User: The target is an S-protein homolog from Linum, and its site is a patch of strands and neighbouring loops.

Target sequence, possibly a single domain: MWKFVRNLQAAVVLATITMVVMAHPSTQQYRTKLDVKNELCGLKLIVHCASKDDDLRAHVLDTGYAFSWEFESVNFIRATVFWCNLAVRNNRLSFTAYNAAIYNRYNHWVVNEKGVFTEGHYLISEWRYGALSVDKSFCNVGP

Starting minibinder, 92 residues: NSDDPEIRAIRRIAREIIANGNPDDLSEDDWQRVVAYLRDPAKHAQNPILRTAEQRARVLAALEEARESRDKSLFRLIGVRLLQAIDESERQ

This is the structural model for those sequences.
């Protein structure tokens, strides 16, 4: 009985040491999910996001659809950064979608005719050649 | 508190950054106010998002990067980050 308890205590000590090292305050690594949603009524959106280590390739989104991805975020020596390039026909928009050093609360991006917005309703980047023309009737087919 | 003239100035600057996004349009005085705010550890001692020197240094580095590259979206995100920092301080 005490031999088993002693062996369990040794395992708990090793696990505790491991957890302290893994939870070291200077190391910030966590699972993060981002998405970019097309709210352009009746227009297809091309989304191409990348980091230094990951090229997520181009994706075509119909109105109301989102491109989502998950990654391990690192906030020390080299903070995780994602940037996105958006296209609708010949118009373009580029923005920083994630930077672990400065921004980790707004993981949901909304794209409309004015540009790209954070979930908190801040316009972050405008369309390069001006706002897009949309027909709002193509968005109001539901509730 | 919200009546602190320095906090009012930082909030105004953050809103200007978000509205405009061009680092060149920020005055040198306002730039120095933001840098001084971010460097002051006493301003952030109770703020979990700017409490450590590492957290503050990374925001300063991102600020310099946005200025150097003229990256509007990064600069606007820093403006949002400044508003978050103020809001977090007021919750403490």
């Amino acid at each position: 009985m005490w031999k088993f308890v002693r062996n369990l205590q040794a395992a708990v000590v090793l696990a505790t040491i491991t957890m302290v090292v893994m939870a070291h305050p200077s190391t910030q690594q966590y699972r993060t999910k981002l998405d970019v949603k097309n709210e352009l009524c009746g227009l297809k959106l091309i989304v191409h996001c990348a980091s230094k280590d990951d090229d997520l390739r181009a994706h075509v989104l119909d109105t109301g659809y989102a491109f989502s991805w998950e990654f391990e975020s690192v906030n020390f020596i080299r903070a995780t950064v994602f940037w996105c390039n958006l296209a609708v026909r010949n118009n373009r928009l580029s923005f920083t979608a994630y930077n672990a050093a400065i921004y980790n609360r707004y993981n949901h991006w909304v794209v409309n005719e004015k540009g790209v917005f954070t979930e908190g309703h801040y316009l972050i980047s405008e369309w390069r050649y001006g706002a897009l023309s949309v027909d709002k009737s193509f968005c109001n087919v539901g509730p | 508190n919200s009546d602190d003239p320095e906090i009012r100035a930082i909030r105004r600057i953050a809103r200007e950054i978000i509205a405009n996004g061009n680092p060149d349009d920020l005055s040198e005085d306002d730039w120095q106010r933001v840098v001084a705010y971010l460097r002051d550890p006493a301003k952030h001692a109770q703020n979990p998002i700017l409490r450590t020197a590492e957290q503050r240094a990374r925001v300063l580095a991102a600020l310099e990067e946005a200025r150097e590259s003229r990256d509007k979206s990064l600069f606007r995100l820093i403006g949002v980050r400044l508003l978050q920092a103020i809001d977090e301080s007021e919750r403490q």

How do they meet?

Model: All structures and outcomes here come from computation, with nothing measured experimentally. The binder's fourth helix lies across target strand residues Phe95, Thr96, Ile124 and Glu126 and loop residues Ile102, Arg105 and Tyr122. Helices 1 and 3 add contacts with the target's loops.

User: What does Arg76Leu do to the binder?

Model: It is predicted to be very harmful. Arg76, on helix 4, rests against target Ile124, hydrogen-bonds to its backbone and forms a salt bridge with target Glu126. Leucine can make neither polar interaction, which may be why the mutant has no reliable placement.

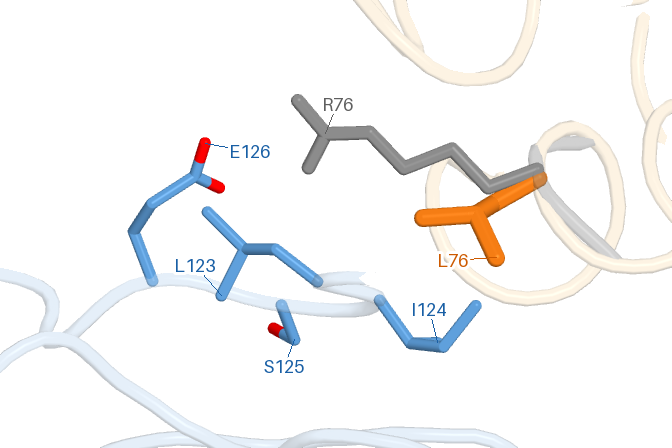
Arg76Leu overlaid on the earlier pose, with the old side chain gray, the new one orange, and target residues including Ile124 and Glu126 blue. Throughout, dashed lines are the polar contacts of just the one model drawn; the text follows the consensus of the predictions, so the two can differ.

User: And Leu77Gly with Arg81Leu?

Model: This is a far poorer predicted binder, with no convincing docked arrangement. On helix 4, Leu77 touches target Thr96 and Ile124, while Arg81 hydrogen-bonds to the backbone of target Ile102. Glycine removes packing and can loosen a helix, and leucine cannot supply that bond. Either could be responsible.

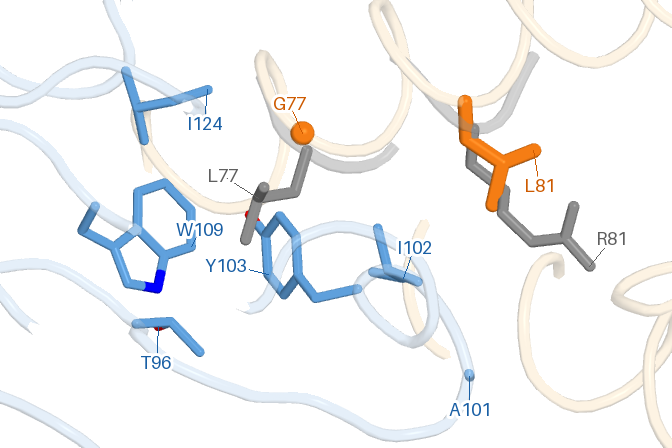
Leu77Gly and Arg81Leu near target Thr96, Ile102 and Ile124.

User: What about Arg76Tyr with Leu77Met?

Model: The pair is predicted to be very harmful, and the binder's position becomes uncertain. Methionine keeps position 77 hydrophobic, but tyrosine cannot replace the salt bridge to target Glu126. That is a plausible cause, though this mutant doesn't isolate it.

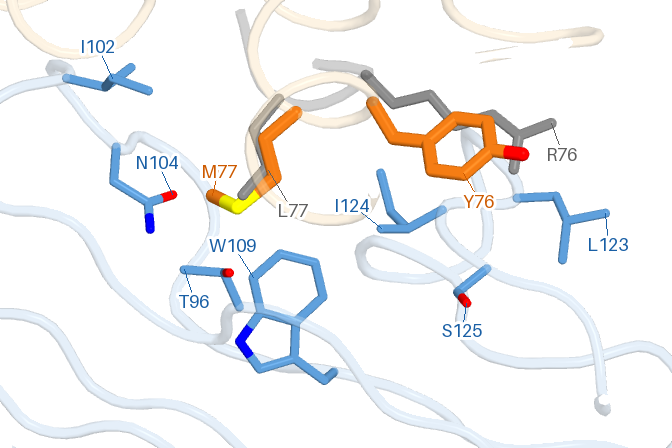
Arg76Tyr and Leu77Met near target Trp109 and Ile124.

User: How does Asp71His with Ser73Ile fare?

Model: It makes a much poorer predicted binder. Loop residue 71 loses its faint contact with target Thr96. On helix 4, Ile73 meets target Phe95, Ile124 and Ser125, but gives up serine's hydrogen bonds to target Thr96. The added packing apparently cannot compensate.

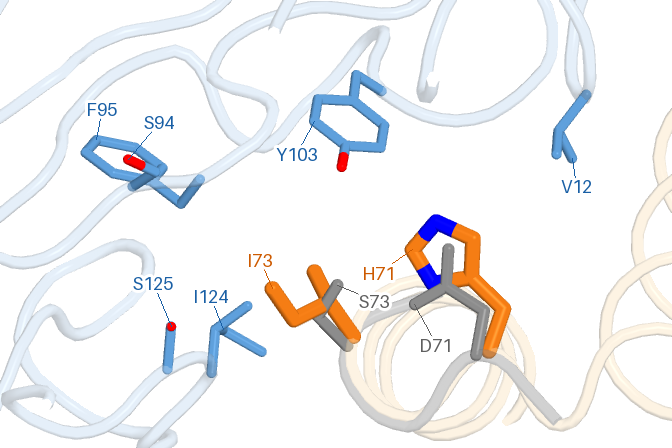
Asp71His and Ser73Ile near target Phe95 and Ile124, with the old binder overlaid on the new pose.

User: And Pro48Glu with Ala53Pro?

Model: This is predicted to be helpful, and it becomes the baseline. Loop residue Pro48 has no lasting target contact, whereas glutamate forms a salt bridge with target Arg105. Position 53, on helix 3, has no steady contact before or after. The charge pair is a likely explanation, but the two effects aren't separated.

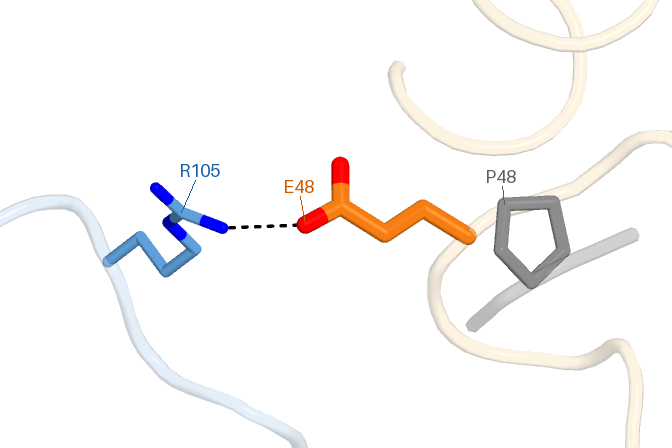
Pro48Glu beside target Arg105.

User: What happens with Ile18Thr and Leu74Tyr?

Model: Together they are predicted to be very harmful. Position 18, on helix 1, still meets target Tyr122, though with less hydrophobic surface. Tyr74, on helix 4, keeps leucine's contact with target Asn99, adds a hydrogen bond to it and reaches target Thr96. However, binder Asp71 and Ser73 lose hydrogen bonds to that threonine, perhaps crowded by the ring.

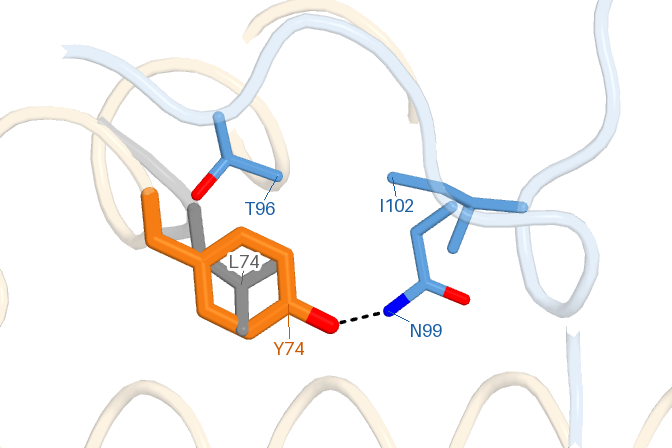
Leu74Tyr near target Thr96, Asn99 and Ile102.

User: What about Val80Tyr?

Model: The mutant is a far poorer predicted binder. Val80, on helix 4, sits against target Tyr122. Tyrosine also reaches target Tyr106 and Thr118, but binder Gln55 and Arg58 lose their packing against target Tyr103 and Asn75, respectively. The larger side chain may disturb how helix 3 sits.

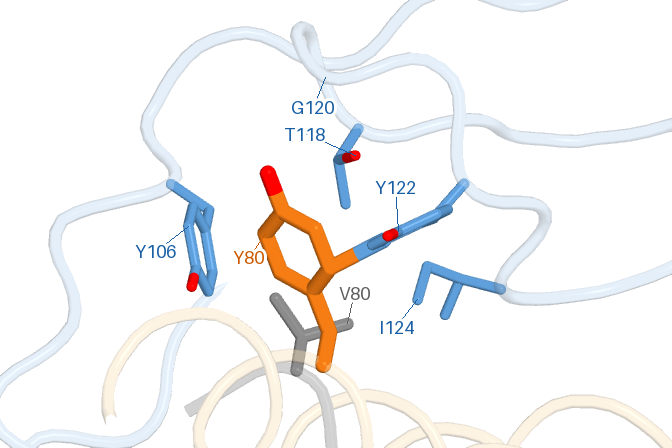
Val80Tyr among target Tyr106, Thr118 and Tyr122.

User: And Ile18Lys?

Model: It is predicted to be very harmful, leaving no trustworthy model of the complex. A flexible, charged side chain probably covers the ring of target Tyr122 less well than isoleucine does.

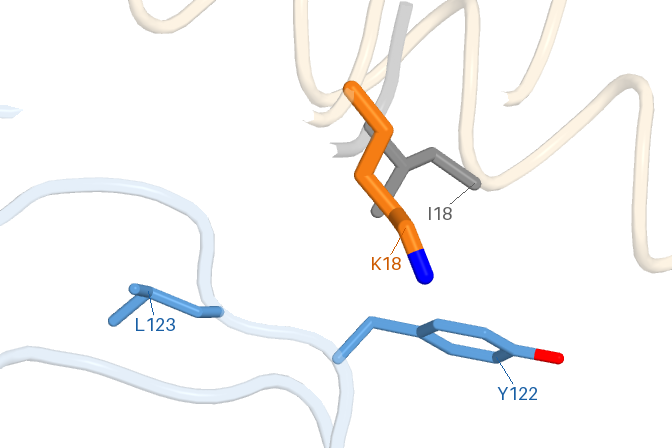
Ile18Lys beside target Tyr122 and Leu123.

User: What does Leu77Met do alone?

Model: It gives a better predicted binder and joins the baseline. Leucine contacts target Ile102, Trp109 and Ile124, while methionine contacts target Tyr103, Trp109, Thr118 and Ile124. Its longer, unbranched chain seems to fit this largely hydrophobic patch better. Binder Ile49 now meets target Ile102, and binder Arg81 gains a hydrogen bond to target Asn104, although the binder's Glu48 salt bridge and Gln55 packing disappear. This also points to Arg76Tyr as the likely problem in the earlier pair.

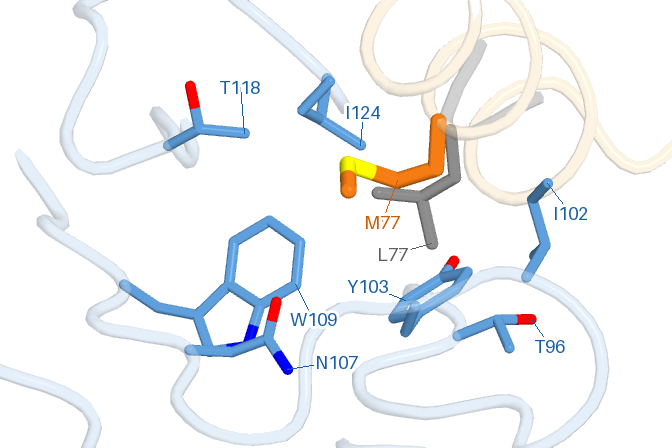
Leu77Met among target Tyr103, Trp109, Thr118 and Ile124.

User: How about Gln55Arg with Glu65Gln?

Model: These helix 3 substitutions are predicted to be harmful together. Previously unengaged, position 55 now hydrogen-bonds to target Gln28 and leans on target Tyr103, while position 65 stops grazing target Asn99. The binder shifts, separating its Met77 from target Tyr103 and breaking its Arg81 bond to target Asn104. Those losses may outweigh the gains.

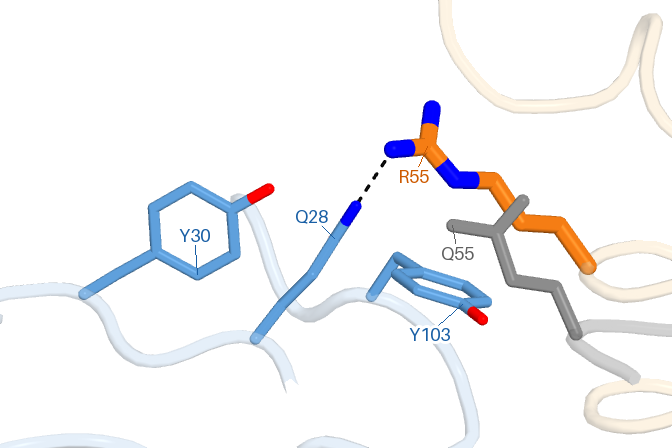
Gln55Arg near target Gln28, Tyr30 and Tyr103.

User: And Arg58Gln with Met77Ser?

Model: That is a much poorer predicted binder. Gln58, on helix 3, touches target Asn75 and Ala101 but lacks arginine's hydrogen bonds to that asparagine. Small, polar Ser77 only skims the patch that methionine fills. Both losses could matter.

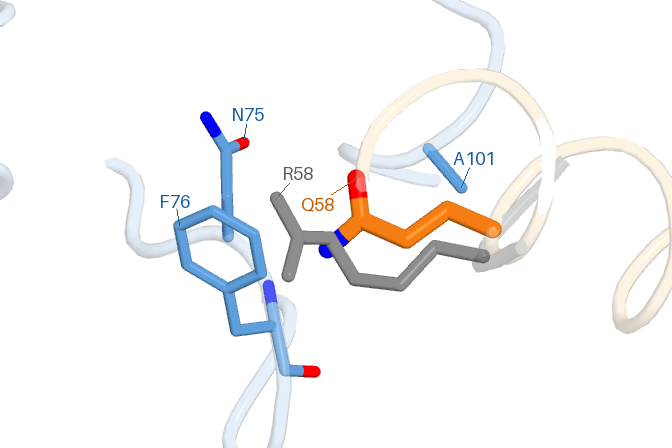
Arg58Gln near target Asn75, Phe76 and Ala101.

User: What about Met77Ala?

Model: It is predicted to be very harmful. Alanine retains contact with target Tyr103 but not Trp109, Thr118 or Ile124. Binder Arg81 also loses its hydrogen bonds to target Ile102 and Asn104, suggesting that a long side chain at 77 helps seat its neighbours.

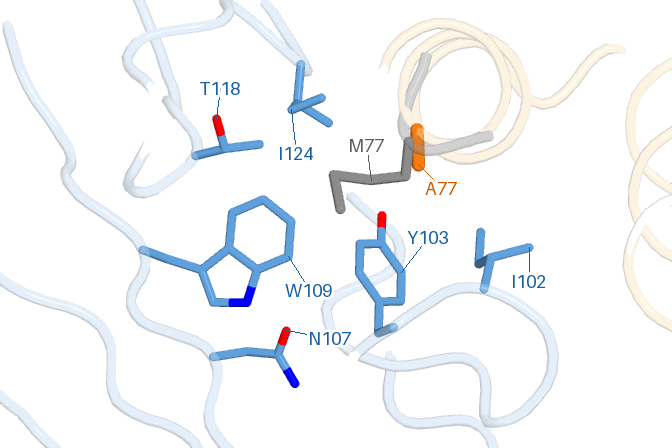
Met77Ala near target Tyr103, Trp109 and Ile124.

User: And Ile49Leu with Glu65Gln?

Model: The pair is predicted to be harmless but no improvement, so the baseline stays. Loop residue 49 still rests on target Ile102, as suits a swap between similar hydrophobic side chains. Position 65 still only brushes target Asn99.

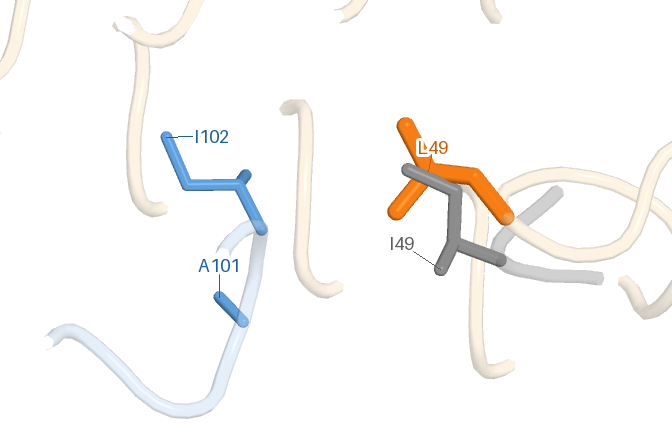
Ile49Leu near target Ala101 and Ile102, with the old binder overlaid on the new pose.

User: What does Ser73Tyr do?

Model: It yields a far poorer predicted binder that cannot be placed with confidence. Serine fits against target Phe95 and hydrogen-bonds to the backbone of target Thr96. A bulky ring probably prevents such a close approach.

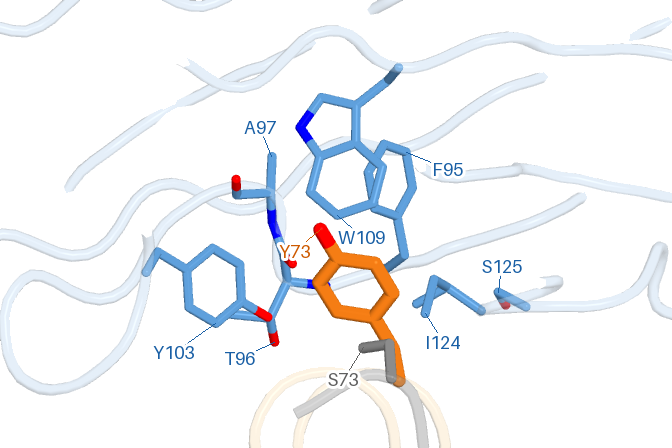
Ser73Tyr overlaid on the earlier pose, near target Phe95 and Thr96.

User: How about Lys72Asn?

Model: It is predicted to be neutral and isn't carried forward. Both side chains at this helix 4 position make only glancing contact with target Ile124, so the charge seems to matter little.

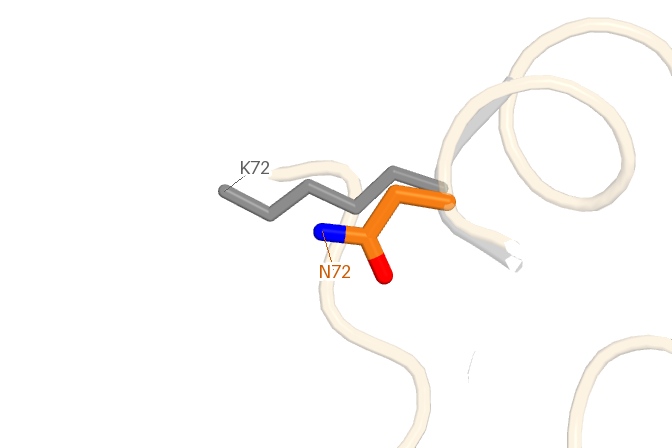
Lys72Asn, with no target residue close enough to draw.

User: And Arg76Phe with Gln84Asp?

Model: This helix 4 pair is predicted to be harmful. Phe76 lies against target Tyr106, Thr118, Tyr122 and Ile124, but lacks arginine's backbone hydrogen bond and salt bridge. Position 84 trades a hydrogen bond to target Asn104 for a salt bridge with target Arg105. The binder shifts, and its Met77 leaves target Tyr103 and Ile124 for other partners, apparently a less favorable fit.

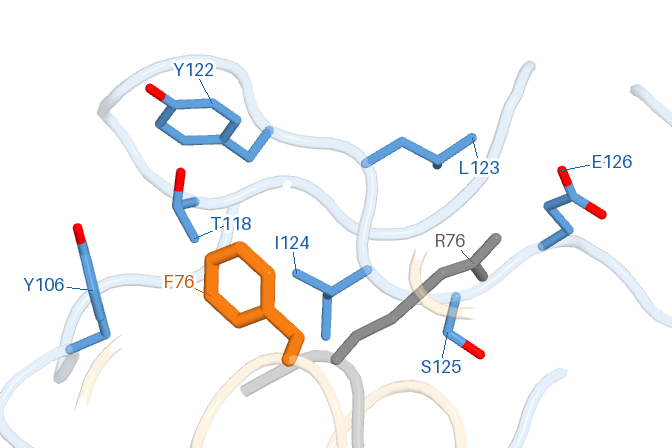
Arg76Phe among target Tyr106, Tyr122, Ile124 and Glu126.

User: What about Val80Ser?

Model: The result is a much poorer predicted binder, with no dependable docking position. Serine probably offers too little hydrophobic surface to replace valine against target Tyr122.

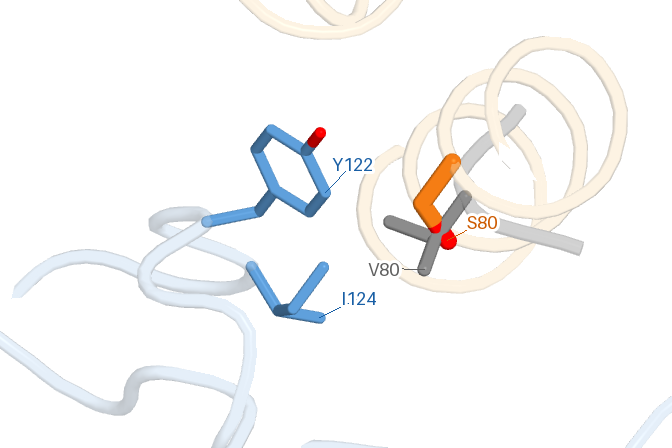
Val80Ser near target Tyr122 and Ile124.

User: Which design is best overall?

Model: The one carrying Pro48Glu, Ala53Pro and Leu77Met. It is a far better predicted binder than the start, with a confidently modelled interface.

Its sequence is: NSDDPEIRAIRRIAREIIANGNPDDLSEDDWQRVVAYLRDPAKHAQNEILRTPEQRARVLAALEEARESRDKSLFRMIGVRLLQAIDESERQ

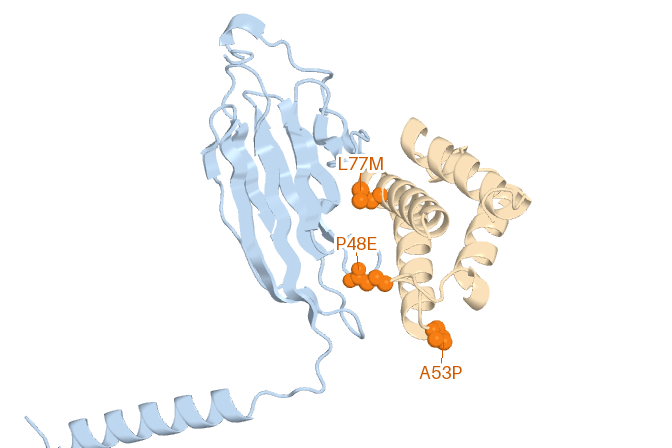
The final complex, with the target pale blue, the binder pale orange, and Pro48Glu, Ala53Pro and Leu77Met as orange spheres.

User: What does this target want from a binder?

Model: The predictions favor an interface centred on helix 4. They favor small, hydrogen-bonding Ser73 beside target Thr96, positive Arg76 for target Glu126 and the Ile124 backbone, long hydrophobic Met77 against target Trp109 and its neighbours, and compact hydrophobic Val80 on target Tyr122, joined there by Ile18 from helix 1.

Binder Arg58 and Arg81 hydrogen-bond to the target's loops and seem worth keeping, as do Glu48 and Pro53, though that evidence comes only from paired substitutions. Binder positions 49, 65 and 72 tolerate mild changes.

The predictions argue against bulk at 73 or 80, small residues at 77, polar residues at 18 or 80, and replacing Arg76. New contacts tend not to help when they cost established hydrogen bonds.